Shaping a nanobody against a Bacillus response regulator

The target was a response regulator transcription factor from an unclassified Bacillus, possibly just one domain of it.

Target sequence: MSKILLVDDEERMLQLLKLYLHPHGFHCYSVNSGTKAIQYLKKHAVEPVLMDVMMPEKNGWETVKEIRTFSNVPIVMLTARDQFPDIISSVENGANGHLTKPINEEQLLFHIENLIEDGHNICQMNYI

The binder was a 124-residue nanobody.

Starting sequence: QVQLVESGGGLVQAGDSLRLACAASGITSSIREMGWFRQAPGKEREYIARISRSGRSIYYADSVKGRYTISRDNAKNTAYLQMNSLKPEDTANYYCAASNFFGEDLGEELFQYWGQGTQVTVSS

The two are predicted to dock like this:
């Protein structure tokens, strides 16, 4: 089951991510805030989460910290070029990877492959 | 939450080969990167190799490239370091390390879990 949660307050980013992921068999669910992401993850299983850093009210860093109180779901942070991205902050807040905008489709898929337990299955069926 | 135990160290002669293993236990499904470091007496710890969970992203330091091969067996939660053509300069305590974070450009800061080390001594 290839379910991904997309978390970004910007609709154009959500549509871009869906465009990249849909052809590869991912079922994308999206929310537009950290609070909604937390609520969704308490009720539903996904693997992984793509989490934007810059969101109003509750940023991606705060959201990841809270998620880690109840879940080990793989999380990739999405950062903007005009921010000072801090890989060490990603590690310290409990994320499992990061990508710098603009999002490169190849790098996105490569990160997802390395994050999920059966990453090999993204490209083909494989039962071990 | 993750424990790493190295094995396979020992005393060998220059030119010999040796294979180190690093067995991971605990919450191992979270591990994205496994790597090897070494520290000779009186020297700084050297980052020598890393392999991603998929096995498709691999790093070697120039000091060992061509002589060492890193691999992993995800079914056994184990990383391996095959060391060939060993030199006295390779004498060091070898540490396994792991991280829940996937990142090709990171050094020692990436790694969250560390083994206790296994000694490799290469006599001339």
């Amino acid at each position: 089951m290839s379910k991904i949660l997309l978390v970004d307050d910007e609709e154009r980013m959500l549509q871009l991510l869906k465009l990249y992921l849909h052809p590869h068999g991912f079922h994308c669910y999206s929310v537009n805030s950290g609070t909604k992401a937390i609520q969704y993850l308490k009720k539903h299983a996904v693997e992984p989460v793509l989490m934007d850093v810059m969101m109003p009210e509750k940023n991606g860093w705060e959201t990841v910290k809270e998620i880690r109180t109840f879940s080990n779901v793989p999380i990739v942070m999405l950062t903007a070029r005009d921010q000072f991205p801090d890989i060490i902050s990603s590690v310290e807040n409990g994320a499992n990877g990061h990508l710098t905008k603009p999002i490169n489709e190849e790098q996105l898929l490569f990160h997802i492959e390395n994050l999920i337990e059966d990453g090999h299955n993204i490209c083909q069926m494989n039962y071990i | 939450q993750v424990q790493l135990v190295e094995s396979g160290g020992g005393l060998v002669q220059a030119g010999d080969s040796l294979r180190l293993a690093c067995a991971a236990s605990g919450i191992t499904s979270s591990i994205r990167e496994m790597g090897w470091f070494r520290q000779a007496p009186g020297k700084e710890r050297e980052y020598i190799a890393r392999i991603s969970r998929s096995g498709r992203s691999i790093y070697y330091a120039d000091s060992v490239k061509g002589r060492y091969t890193i691999s992993r067996d995800n079914a056994k939660n184990t990383a391996y370091l095959q060391m060939n053509s060993l030199k006295p300069e390779d004498t060091a305590n070898y540490y396994c390390a792991a991280s829940n974070f996937f990142g090709e450009d990171l050094g020692e800061e990436l790694f969250q879990y560390w083994g206790q080390g296994t000694q490799v001594t290469v006599s001339s």

Numbering runs sequentially along each chain, without an antibody scheme. All structures and outcomes here came from computation, and none was measured.

The site took in one target helix bearing I87, S90 and V91, another bearing F110, H111, N114 and L115, and the loop and strand around N96 between them. The binder's CDR3 lay across this surface, with CDR1 and CDR2 near target N114 and L115. The starting design served as the initial running best.

The first mutant combined R56→K, F102→K and L106→F. Binder R56 had grazed target F110 and E113, and L106 had touched I87. F102 had rested against target F110, H111 and N114 while hydrogen bonding to N96, backbone to backbone. The predicted strength of binding shrank sharply, and no reliable pose emerged. A charged lysine probably suited the aromatic patch poorly, though the other swaps may have contributed.

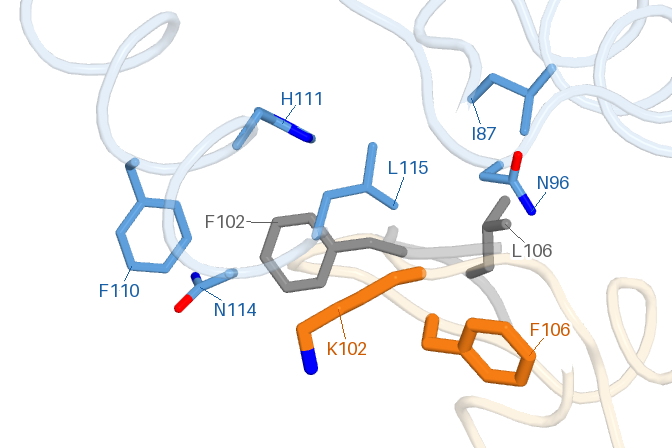
F102→K and L106→F near target I87, N96 and F110, with old side chains gray, new ones orange and target residues blue. The close-ups each come from a single predicted structure, whose polar contacts are dashed; some don't hold up in repeat predictions, and the text doesn't count them.

Next came R32→Y and D105→Y. Binder R32 had leaned on target L115 and hydrogen bonded to its backbone, while D105 had no steady partner. The binder was now predicted to bind more readily, and this became the running best. Y32 kept both interactions and added packing on target N96, while Y105 reached F84. Either ring could have helped by covering more surface.

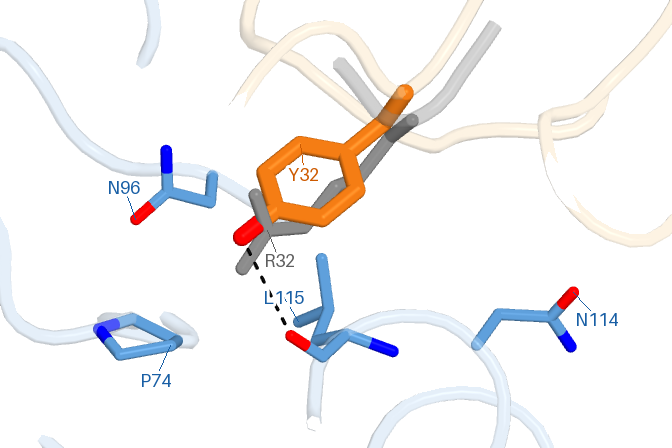
R32→Y beside target P74, N96, N114 and L115.

Another mutant carried R56→S, F101→L, F102→Y and E109→I. Binder R56 had formed a salt bridge with target E113, and E109 had touched F84. F101 had nestled among target I87, S90, V91 and residues 96 to 98, with F102 on its usual patch. Predicted affinity was far lower than for the running best. The model settled on no dependable pose, so disturbing both central rings was only a plausible cause.

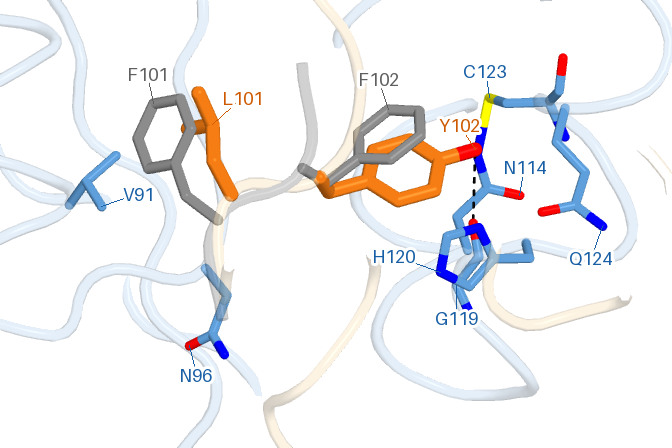
F102→Y and F101→L with target V91, N96 and N114.

The swaps N100→S, F101→W, F102→Y and L110→W addressed the same two rings, along with binder N100, whose backbone had bonded to target N96, and L110, which had touched I88 and V91. Modelled binding strength fell steeply. Again the binder could not be placed with confidence, and three bulkier side chains may have crowded the interface.

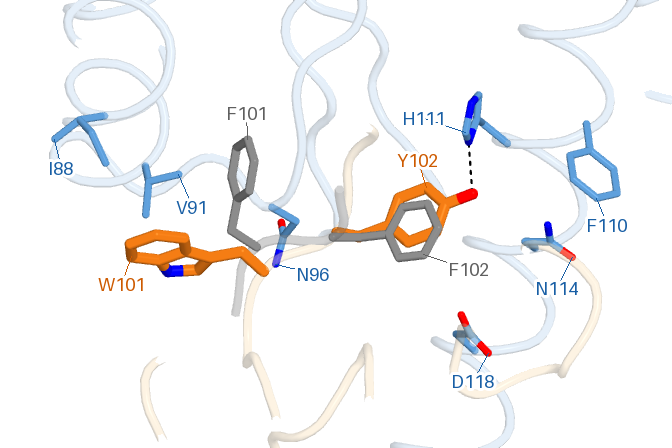
F102→Y and F101→W near target V91, N96, F110 and H111.

Then came R53→Q, F102→L and E109→P. Binder R53 had hydrogen bonded to the target backbone from N114 to I116, F102 had covered F110, H111 and N114, and E109 had met F84. The binder was expected to bind much less readily. Q53 only brushed N114, and P109 had no stable contact. L102 kept the backbone bond to N96 and added one to H98, but left F110. Losing the ring may have mattered, as may proline's constraint on the loop.

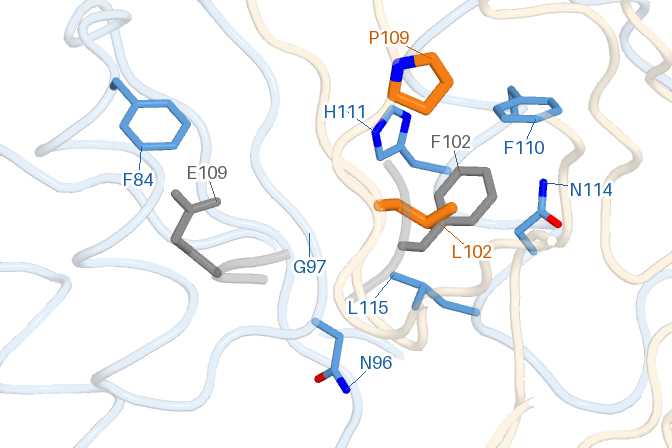
F102→L and E109→P with target F84, N96, F110 and H111.

One mutant joined Y32→I, N100→P, Y105→D and L110→F. The binder's tyrosines had held target N96, L115 and F84, N100 had bonded to N96, and L110 had touched I88 and V91. Computed affinity was lower than for the running best. I32 retained only packing on L115, and D105 lost its contact. P100 preserved the backbone bond and F110 added target I87, so the missing tyrosines seemed the likelier cause.

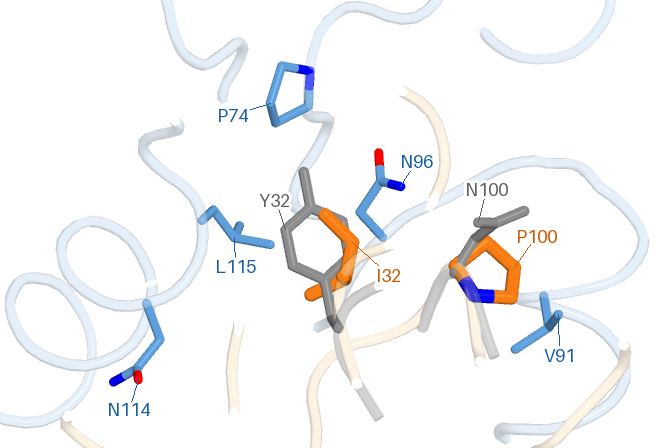
Y32→I and N100→P near target V91, N96 and L115.

The next swaps were S30→R, N100→R and L110→I. Binder S30 had scarcely reached target N72, while N100 and L110 had the contacts just described. The predicted strength of binding grew, making this the running best. R30 formed salt bridges with target E47 and E117 and lay against P74, and R53 also paired with E117. R100 kept the backbone bond, and I110 touched only V91. Charge pairing along this acidic edge was a reasonable explanation.

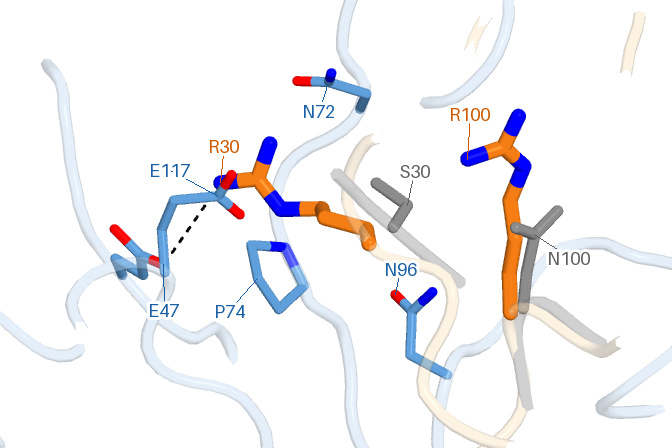
S30→R and N100→R with target E47, P74, N96 and E117.

S54→N and F101→Y followed. Binder S54 had hydrogen bonded to target N114, and F101 had filled the hollow beside I87 and V91. The binder was predicted to bind about as before, and the running best stood. N54 kept its bond. Y101 gained hydrogen bonds to target S90 and H98 but left I87, and R30 lost E117, so gains and losses may have cancelled.

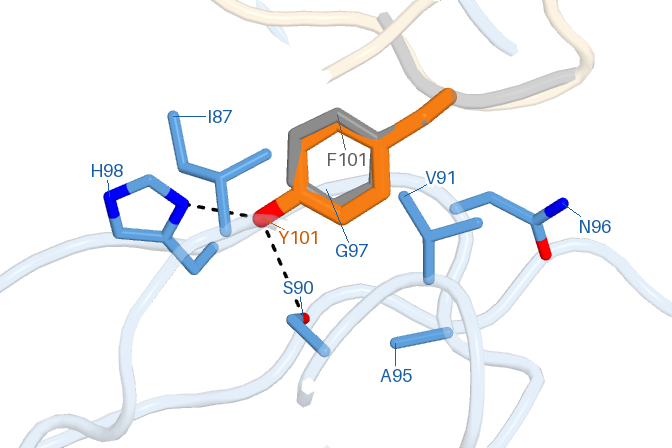
F101→Y among target I87, S90, V91 and H98.

Another mutant brought together R53→K, G55→R, S57→T and G107→L. Binder R53 had bonded to the backbone of target N114 and I116 and paired with E117. S57 had grazed target F110, and neither glycine had a steady partner. Predicted affinity was higher, and all four swaps were carried forward. T57 packed on target F110 and L107 on F84, while K53 hardly reached E117 and R55 had no lasting contact. Added nonpolar packing perhaps outweighed the lost polar bonds.

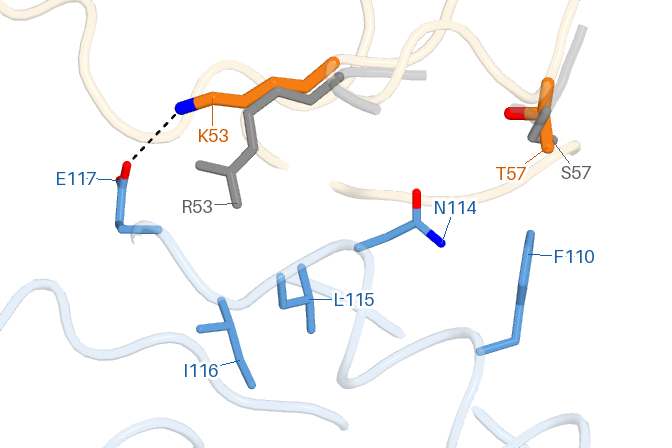
R53→K and S57→T near target F110, N114 and E117.

Next were R30→M, S54→R, F101→L and I110→L. Binder R30 had engaged target E47 and P74, S54 had bonded to N114, F101 had occupied its hollow, and I110 had touched V91. Modelled binding weakened. The pose shifted, with M30 moving to target R68 and N72, and L101 losing I87, S90 and H98. R54 found the backbone of E113 and I116, and L110 spread over F84, I87 and I88, apparently too little to offset the lost salt bridge and ring.

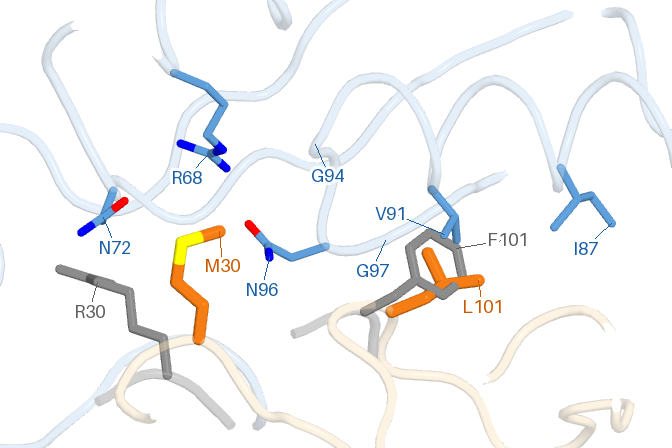
F101→L and R30→M with target R68, N72, V91 and N96.

R56→Y, T57→L, E109→I and I110→V altered the binder's salt bridge to target E113 and its packing on F110, F84, I88 and V91. The binder was expected to bind less readily. Y56 had no regular partner and I109 kept I88 but lost F84, while L57 and V110 preserved their contacts. The missing charge pair was a likely contributor.

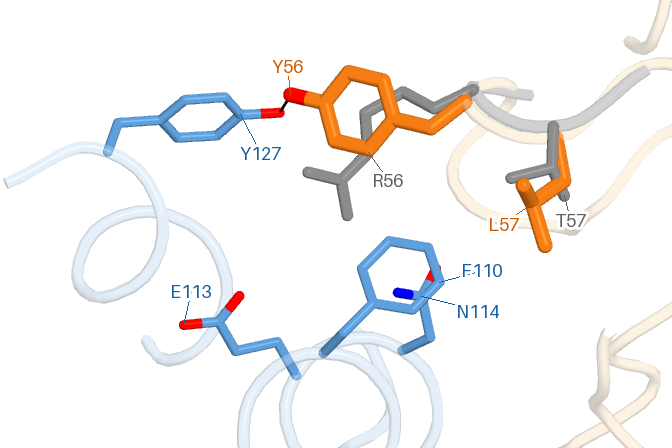
R56→Y and T57→L near target F110, E113 and N114.

Y32→I and Y105→D were then made on their own. Binder Y32 had touched target N96, N114 and L115 and bonded to the L115 backbone. Y105 had by now settled on I87, with a bond to the H98 backbone. Computed affinity was far lower than for the running best. I32 merely touched L115, and D105 held nothing steadily. This showed that the pair mattered in the model, without apportioning the effect between them.

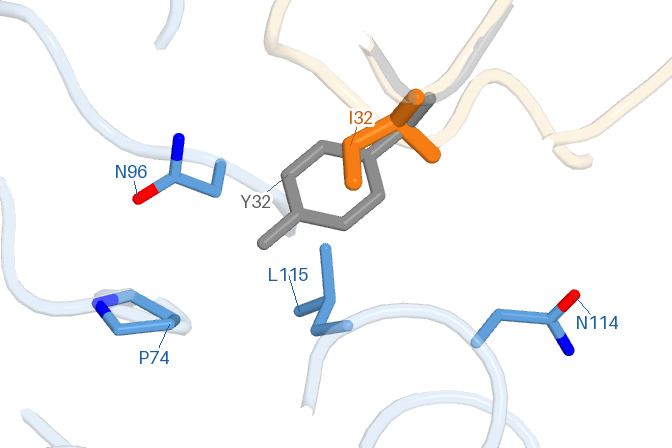
Y32→I beside target N96, N114 and L115.

R56→Y was also paired with F101→Y, replacing the binder's partner for target E113 and its ring beside I87 and V91. The predicted strength of binding shrank. Y56 packed on target Q124, and Y101 again bonded to S90 and H98. Since Y101 had appeared in a neutral mutant earlier, suspicion fell on the lost salt bridge, although the background differed.

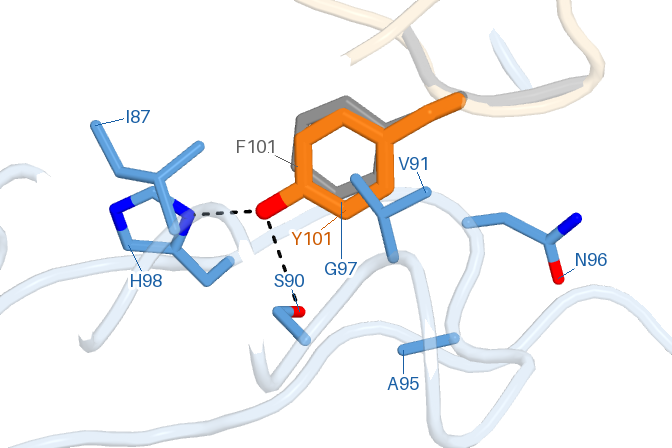
F101→Y with target S90, V91, N96 and H98.

A further mutant held R30→Y, Y32→L, E104→D and Y105→D. Binder R30 had paired with target E47, the tyrosines had gripped the regions around L115 and I87, and E104 had no steady contact. The binder was predicted to bind less readily. Y30 still touched P74 and hydrogen bonded to E47, but without a charge. L32 kept only packing on L115, D105 skimmed I87, and D104 stayed free. Removing both tyrosines again seemed costly.

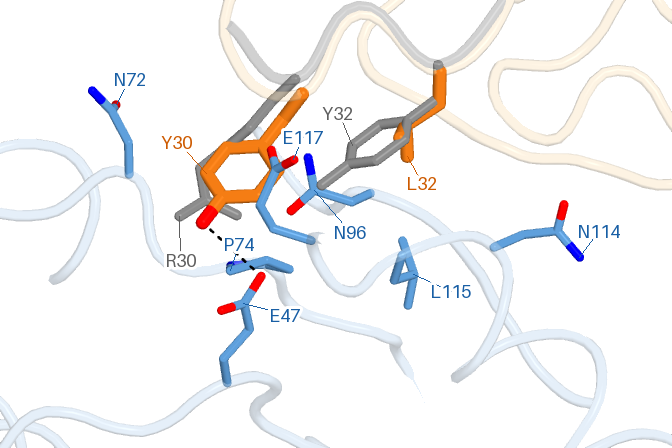
R30→Y and Y32→L near target E47, P74, N96 and L115.

Then came E33→L, S54→Y, L106→I and I110→V. Binder S54 had bonded to target N114 and I110 had touched V91, while E33 and L106 had no stable partners. Predicted affinity was higher, and this became the running best. Y54 lay along target residues N114 to E117, S52 regained a hydrogen bond to N114, and R55 took over the E113 salt bridge from R56. V110 stayed on V91, and L33 and I106 made no steady contact. The broad tyrosine ring was the most visible explanation, though it was never tested alone.

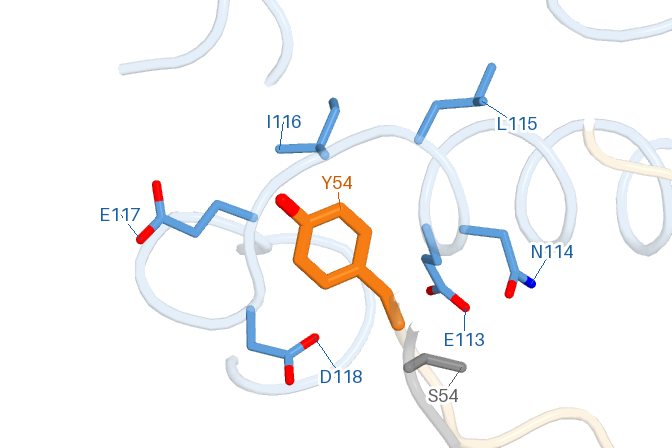
S54→Y alongside target residues E113 to D118.

That design was the overall best, with a confidently modelled interface and predicted binding far stronger than at the start.

Final sequence: QVQLVESGGGLVQAGDSLRLACAASGITSRIYLMGWFRQAPGKEREYIARISKYRRTIYYADSVKGRYTISRDNAKNTAYLQMNSLKPEDTANYYCAASRFFGEYILEEVFQYWGQGTQVTVSS

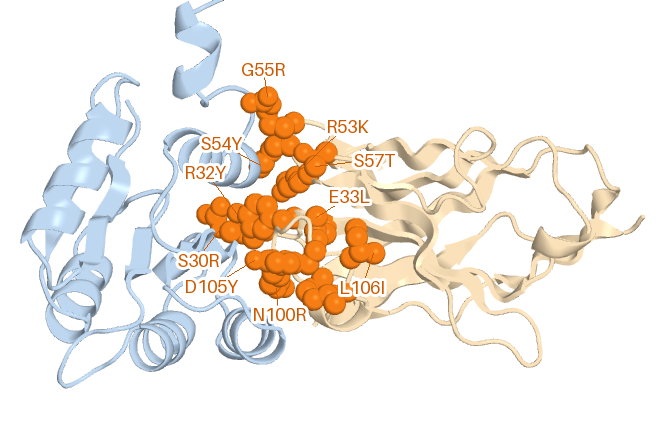
The final complex, with the target pale blue, the binder pale orange and side chains changed from the start as orange spheres.

For this target, the predictions favored an aromatic core in CDR3. Binder F102 covered target F110, H111 and N114, and F101 lay beside V91, while the backbone at binder positions 100 and 102 bonded to target N96. Tyrosine appeared tolerable at 101. Around this core, the favored designs had tyrosines at binder 32 and 54 against the target's L115 region and at 105 against I87, with leucine at 107 on F84 and valine or isoleucine at 110 on V91. They also placed arginine at binder 30 opposite target E47, and at 55 or 56 opposite E113.

The predictions argued against replacing binder F102, putting leucine or tryptophan at 101, removing Y32 and Y105 together, or leaving target E47 or E113 without a positive partner. Because swaps always came in groups, these preferences for single positions remain inferences.